# Interface edits in a nanobody against a cupredoxin domain-containing protein

Target, a cupredoxin domain-containing protein from Pseudomonadota: MRRLSIALLFALPFGTATAETVEVRIEKYKFVPEEIKIKAGDTVVWKSYEKRGYHTVWFKERGLPESEPMFPDESWQMKFETQGEHPYVCGPHPEMTGRVIVE

Starting nanobody (VHH): ELQLVESGGGLVQAGGSLTVSCAASGRTFDIVYMGWSRQAPGKERELVAGIVWDGYTYYADTVKGRFTISRDNAKNTLYLQMNSLKPEDTAMYYCAARLYLPSGENKKYWGQGTQVTVSG

Computed backbone of the complex, before any changes:
Amino acid sequence: MRRLSIALLFALPFGTATAETVEVRIEKYKFVPEEIKIKAGDTVVWKSYEKRGYHTVWFKERGLPESEPMFPDESWQMKFETQGEHPYVCGPHPEMTGRVIVE
Amino acid sequence: ELQLVESGGGLVQAGGSLTVSCAASGRTFDIVYMGWSRQAPGKERELVAGIVWDGYTYYADTVKGRFTISRDNAKNTLYLQMNSLKPEDTAMYYCAARLYLPSGENKKYWGQGTQVTVSG
């Protein structure tokens, strides 16, 4: 008896991209990493690992509203559709800076 | 337990003004943040304005220059003065507060909301 071997062609979908979620940690008055690179359609989640205080994310050069404050263990997220550089700051701590690069 | 009760919503003509209030009662000592969010039918809840215990305030771009948040600590009451109202300001307005608990856990409390309807 011959067994029929079906060769399954693995056709990996070329150019298919799955939207991803990337975390930026907030700790010690820093955004970690300070710069991230993502694709259009991805989501970034900022999460506070501080023990006290609060932080915001504000894309003020983009004319976007400041996020609500994140107290310890809180998070805030944003989906990015527009390619380019998106610099941001913490509103109450403007020396805390970050950048999202959408490719 | 912290309770938040909104009031002062109603029907107002476009270009008009309205003040909504949020009375906080119970565990008000530990409040570190109060704010207003709004939700129109079929839309997600959006941040409108907020005030932190240290006096830092922020506003959504859509309301800057028209809305003013303030807090009366003696009355434990948060206010939102809304001027130059537009039909797109029509929404249920929710008060929120955050407590910083001794355990290190932050809790977020919401009121039941007050309806603001802007006609014209």

The site lies mostly in loops. Target Y54, P69, F71, P72, G91 and P92 offer surfaces for packing, while target E66, E68 and the strand residue E74 supply negative charge. Numbering is sequential along each chain and follows no antibody scheme. Residues belong to the binder unless marked as the target's.

In the starting design, V32 and Y33 of CDR1 rest against target F71. CDR2 spans target Y54, E66, P69, G91 and P92, and framework L47 touches target E68. CDR3 meets the acidic residues through R98 and K108, and reaches target P72 through Y100 and N106.

All structures and outcomes here are computed from models of the interface, and none is measured. Each candidate is made from the current lead, initially the starting design, and compared with it.

## 1. D54W

D54W is predicted to destabilize the complex severely and is not kept. In the current lead, D54 of CDR2 lies against target Y54 and hydrogen bonds to it. With tryptophan, the binder cannot be placed reliably. Losing a compact hydrogen bond acceptor and adding a bulky ring may both contribute.

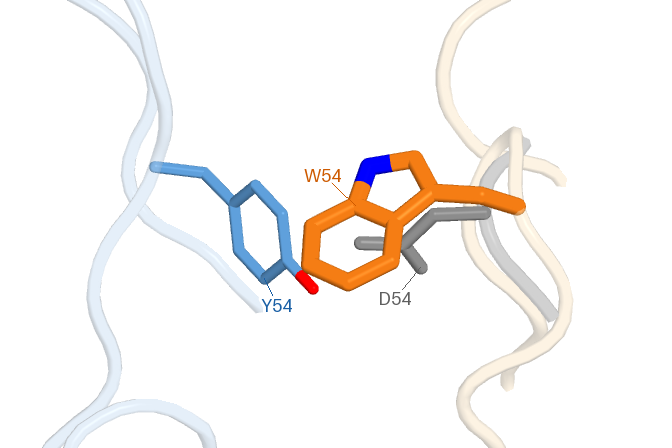
D54W is overlaid on the earlier pose beside target Y54, with the old side chain gray, the new one orange and the target residue blue. Only one of the repeated predictions is pictured each time, with dashes for its possible hydrogen bonds; a bond that most other predictions lack is treated as absent in the text.

## 2. Y33L + Y56V

Y33L + Y56V underperforms in silico, leaving the current lead unchanged. Y33 covers target P69 and F71, while Y56 hydrogen bonds to target E66 and lies against target G91 and P92. The candidate has no dependable pose. Smaller aliphatic side chains probably cover less of these surfaces, though the two effects cannot be separated here.

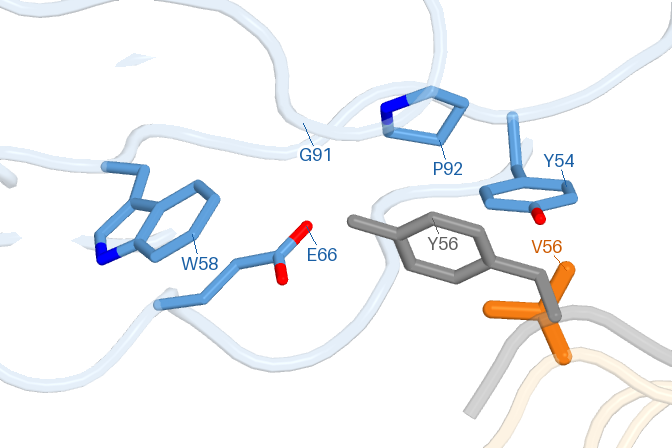
Y56V is shown with target Y54, W58, E66, G91 and P92.

## 3. D54W + K108Y

D54W + K108Y is computed to be highly unfavorable and is dropped. The pair removes the aspartate that bonds to target Y54 and the CDR3 lysine that forms a salt bridge with target E68. No reliable arrangement emerges. Since D54W alone is already very costly, this says little about K108Y.

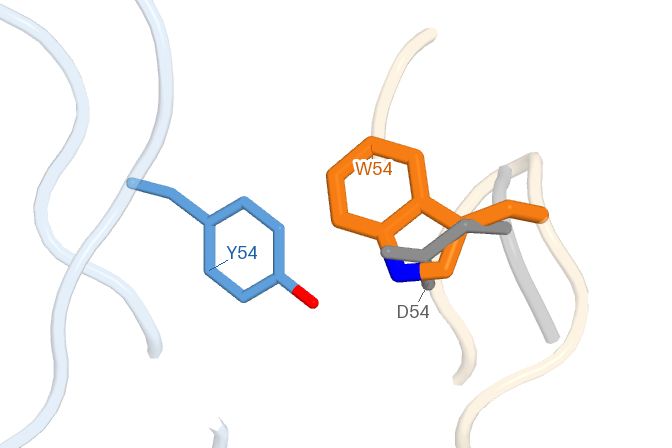
D54W from this candidate is laid onto the earlier pose next to target Y54.

## 4. R98K

With R98K, predicted binding is stronger, and the candidate becomes the current lead. In CDR3, R98 forms salt bridges with target E68 and E74, hydrogen bonds to the backbone of target P69 and touches target F71. Lysine retains only the backbone bond and the bridge to target E74. Its smaller charged group may fit more easily, but the contacts alone do not explain the gain.

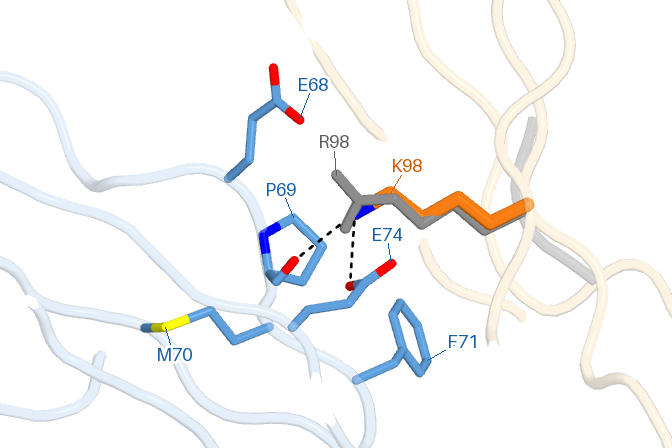
R98K is shown among target E68, P69, M70, F71 and E74.

## 5. V52F

The predicted effect of V52F is strongly negative, so valine stays. V52 of CDR2 sits against target Y54, and the phenylalanine variant has no trustworthy placement. Although aromatic rings can stack, this space may have room only for a small side chain.

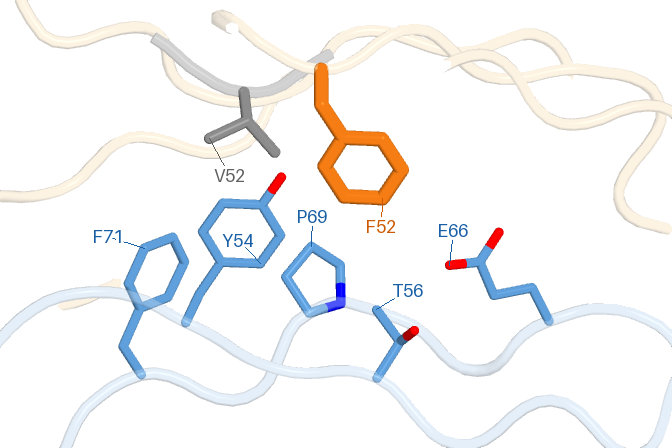
V52F appears with target Y54, T56, E66, P69 and F71.

## 6. Y33R

Y33R is computed to be unfavorable and is not carried forward. Arginine preserves the tyrosine's contacts with target P69 and F71, adding a hydrogen bond to the backbone of target P69 and a salt bridge with target E74. These polar additions may not repay the loss of a rigid ring that suits proline and phenylalanine surfaces.

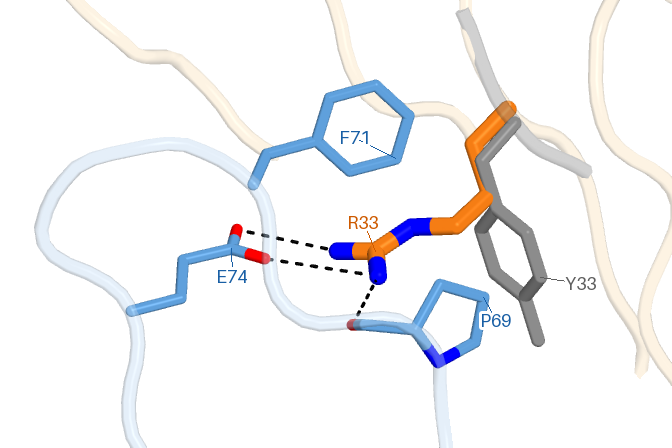
Y33R is drawn beside target P69, F71 and E74.

## 7. K98H

K98H underperforms in silico by a wide margin, and lysine remains. K98 bonds to the backbone of target P69 and pairs with target E74, whereas histidine leaves the binding geometry uncertain. Shorter and mostly neutral, it probably supplies neither the reach nor the charge for this acidic patch.

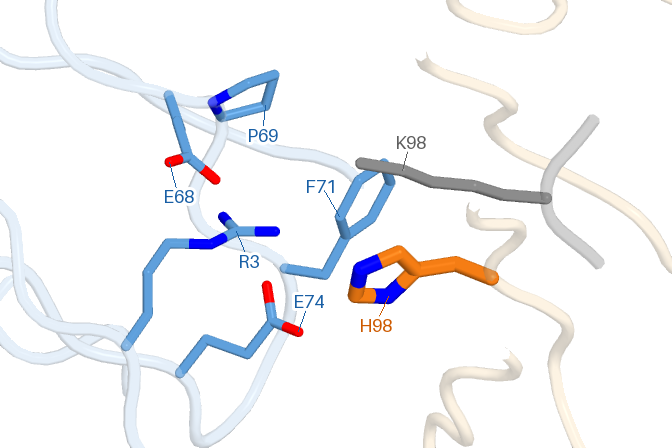
K98H is shown with target R3, E68, P69, F71 and E74.

## 8. V32W

Predicted binding is much weaker with V32W, which is set aside. V32 makes a nonpolar contact with target F71, and no convincing pose is found for its replacement. The large indole may crowd the place where CDR1 meets the target ring.

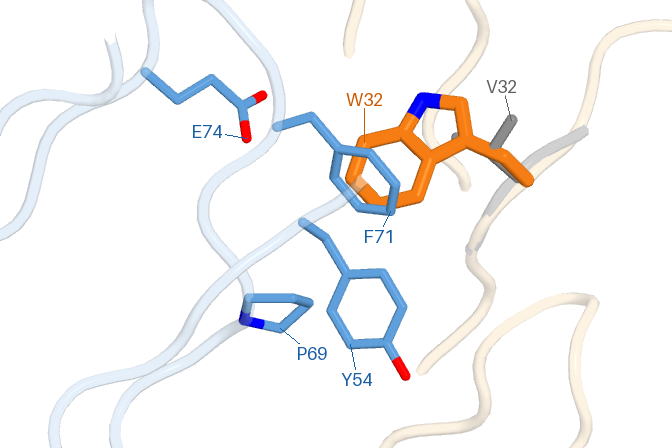
V32W is superimposed on the earlier pose near target Y54, P69, F71 and E74.

## 9. D54M + Y58F

D54M + Y58F is predicted to destabilize the complex greatly, and neither edit is kept. Methionine removes the carboxylate that bonds to target Y54. Phenylalanine removes the hydroxyl of Y58, which lies against target E68 and P69 in the current lead. The new contacts are uncertain. The result resembles the other replacements of D54, but it cannot be assigned to either edit.

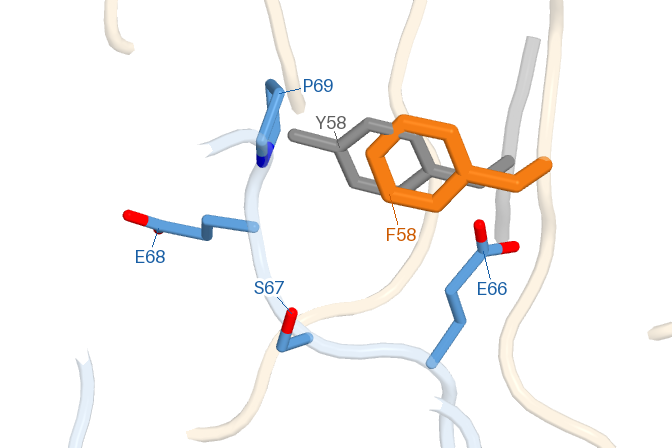
Y58F is shown alongside target E66, S67, E68 and P69.

## 10. Y100R + N106H

Y100R + N106H outperforms the current lead in silico and takes its place. Before these CDR3 edits, Y100 has no consistent target contact and N106 touches target E74. Afterward, H106 rests on target F71 and P72, while R100 approaches the similarly charged target R52. The histidine's packing may outweigh any repulsion, although neither edit is tested alone.

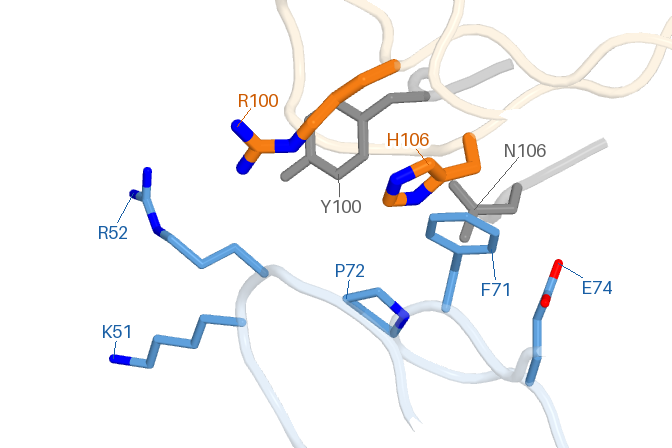
Y100R + N106H is shown with target K51, R52, F71, P72 and E74.

## 11. K98R

K98R has a negative predicted effect, so K98 is retained. Either residue touches target F71 and forms a salt bridge with target E74. Arginine adds a bridge to target E68, but H106 loses contact with target P72. This agrees with candidate 4 and suggests that the broader guanidinium group fits less comfortably despite its extra pairing.

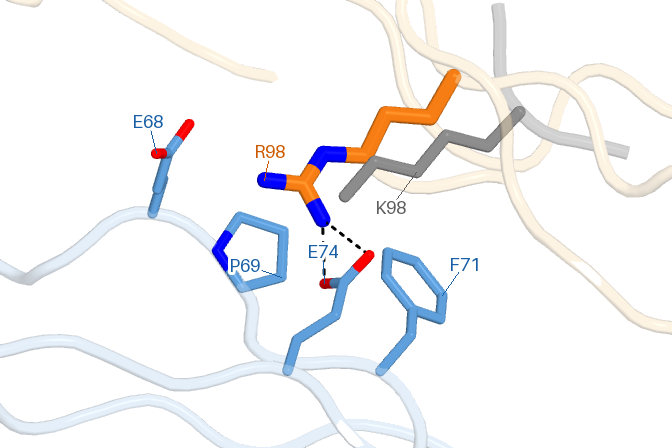
K98R appears among target E68, P69, F71 and E74.

## 12. V52W

V52W is computed to be very unfavorable and is discarded. Valine's contact with target Y54 gives way to a complex that cannot be modelled with confidence. Together with V52F, this points to a tight size limit at binder position 52.

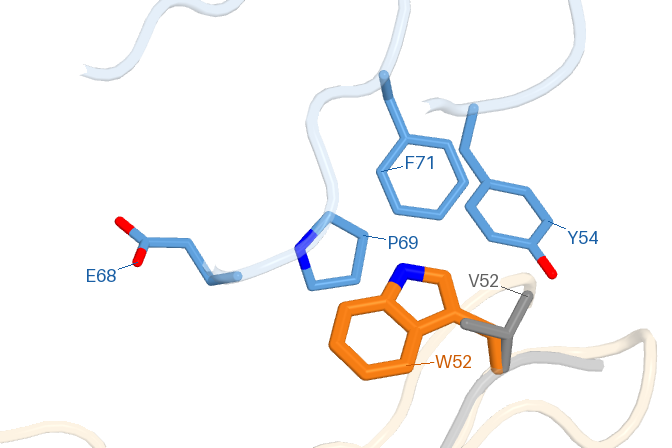
V52W is laid onto the earlier pose with target Y54, E68, P69 and F71.

## 13. R100D

R100D leaves predicted binding essentially unchanged, and the current lead keeps R100. Aspartate removes the like-charge encounter with target R52 but only grazes that residue. Elsewhere, contacts lapse between Y33 and target P69, Y58 and target E66, and H106 and target F71. Either these changes offset each other or charge at position 100 matters little.

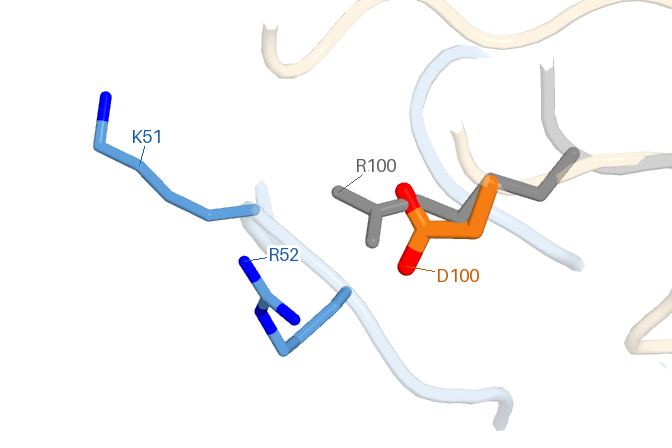
R100D is drawn near target K51 and R52.

## 14. Y58M

Y58M is predicted to stabilize the complex greatly, and this candidate becomes the current lead. Y58 of CDR2 lies along target E66, S67 and E68, whereas methionine settles on target P69. In addition, Y33 gains contact with target E68, and K98 forms a salt bridge with the same glutamate. A flexible nonpolar chain may suit the proline while letting neighboring residues seat more closely.

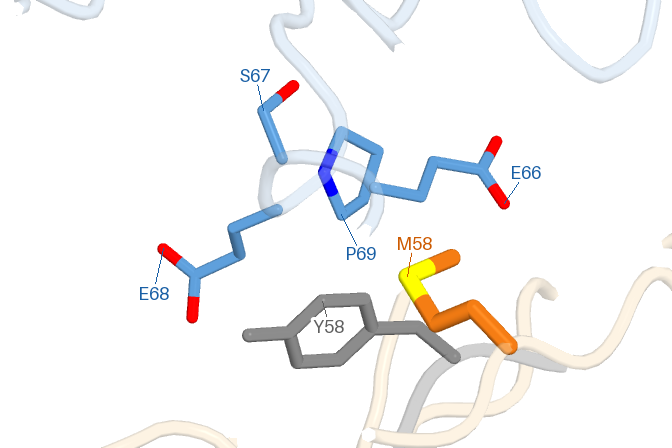
Y58M is shown beside target E66, S67, E68 and P69.

## 15. H106T

The predicted effect of H106T is about neutral, so histidine stays. Both side chains lie against target F71 and E74, and with threonine, R100 also reaches target P72. A ring therefore appears unnecessary at position 106 in this background.

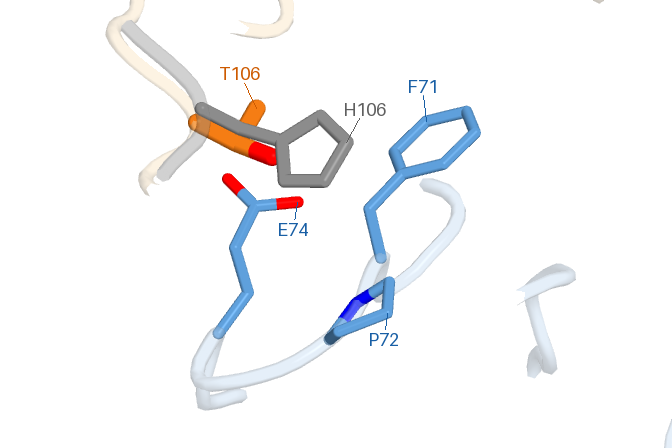
H106T appears with target F71, P72 and E74.

## 16. K98N

Predicted binding is weaker with K98N, which is not adopted. K98 now bridges target E68 and E74, bonds to the backbone of target P69 and lies against target F71. Asparagine keeps the ring contact and hydrogen bonds to target E74, but cannot form salt bridges. Y33 also loses target E68, and V52 loses target P69. A short neutral amide seems only a partial substitute for lysine.

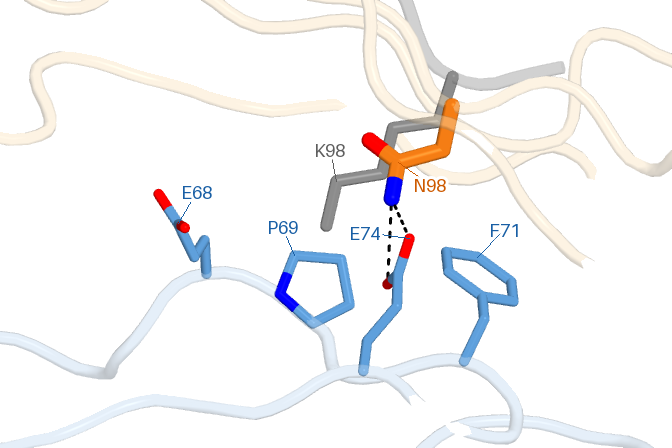
K98N is shown among target E68, P69, F71 and E74.

## 17. Y33N

Y33N underperforms badly in silico, and the current lead stands. Y33 spans target E68, P69 and F71, while the asparagine variant yields no reliable pose. A small polar side chain probably cannot cover this surface, much of which the longer arginine still reaches.

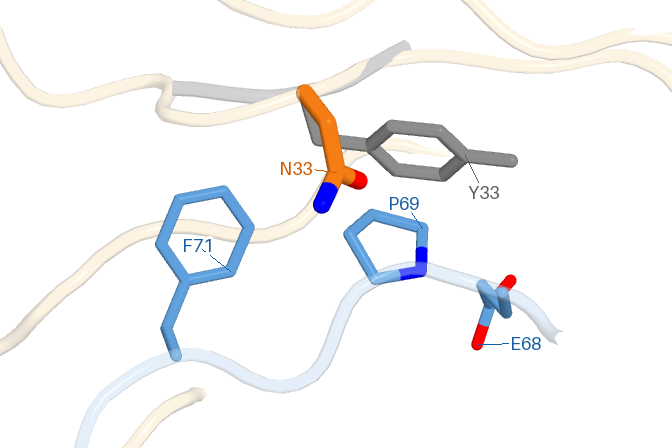
Y33N is overlaid on the earlier pose beside target E68, P69 and F71.

## 18. K98Y

K98Y is computed to be strongly unfavorable and is not kept. Tyrosine touches target E68 and F71 and hydrogen bonds to the former, while H106 gains a hydrogen bond to target E74. However, the lysine's salt bridges and its bond to the backbone of target P69 disappear. Neutral hydrogen bonds apparently cannot replace a positive charge between these glutamates.

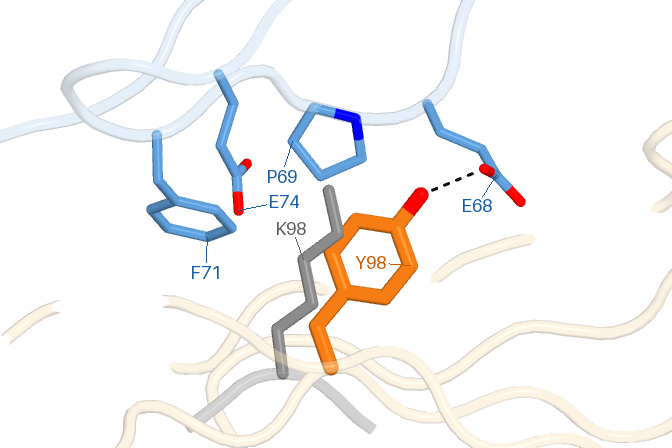
K98Y is drawn with target E68, P69, F71 and E74.

## 19. Y56V

Y56V has a large negative predicted effect, so tyrosine is retained. Y56 contacts target Y54, E66, G91 and P92 and hydrogen bonds to target E66. Valine merely brushes target Y54. Isolated here from Y33L, the edit suggests that this position depends on the reach of the ring, its hydroxyl, or both.

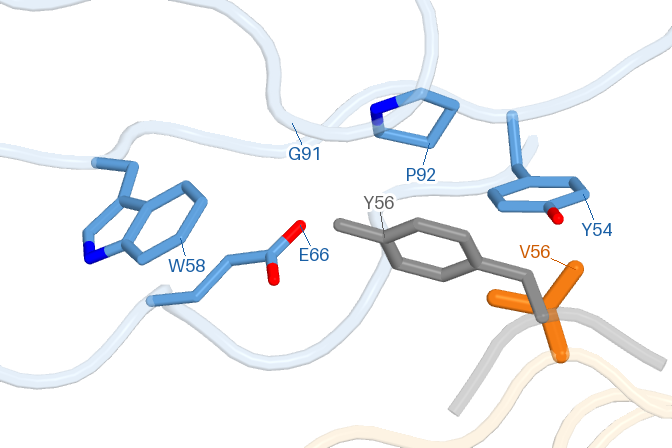
Y56V appears among target Y54, W58, E66, G91 and P92.

## The best design and what the target favors

The best design is candidate 14, which carries Y58M + R98K + Y100R + N106H. Its interface is modelled with confidence, and its predicted binding is much stronger than that of the starting design.

Final sequence: ELQLVESGGGLVQAGGSLTVSCAASGRTFDIVYMGWSRQAPGKERELVAGIVWDGYTMYADTVKGRFTISRDNAKNTLYLQMNSLKPEDTAMYYCAAKLRLPSGEHKKYWGQGTQVTVSG

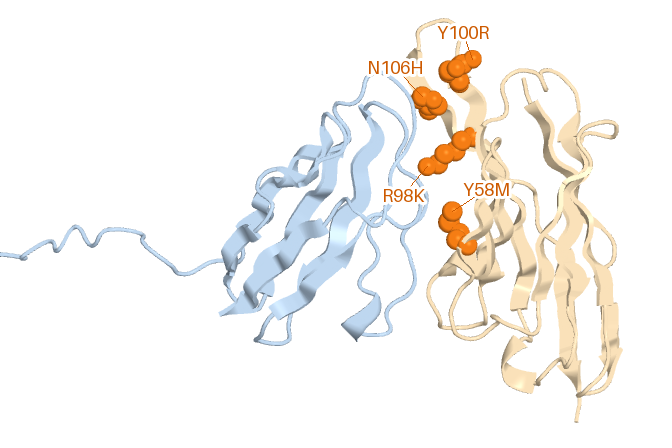
The whole final complex is shown with the target pale blue, the binder pale orange and the side chains that differ from the start as orange spheres.

The predictions favor a slender positive side chain at binder position 98, between target E68 and E74. Lysine ranks above arginine, asparagine, histidine and tyrosine there. K108 and L47 also meet target E68, although their individual contributions are not isolated.

Around this charged center, the predictions favor closely fitted packing. Tyrosine suits position 33, over target P69 and F71, and position 56, where it reaches target E66, G91 and P92. Flexible, nonpolar methionine suits position 58 against target P69. Small hydrophobic valines are preferred at 32 and 52, and aspartate at 54 provides a compact hydrogen bond partner for target Y54. Positions 100 and 106 are more tolerant, accepting arginine or aspartate and histidine or threonine, respectively.

The predictions argue against bulky aromatics at 32, 52 and 54, shortening the tyrosines at 33 and 56, and removing the charge at 98. An added salt bridge is not sufficient reason for an edit: arginine supplies one at either 33 or 98, yet predicted binding is weaker in both cases.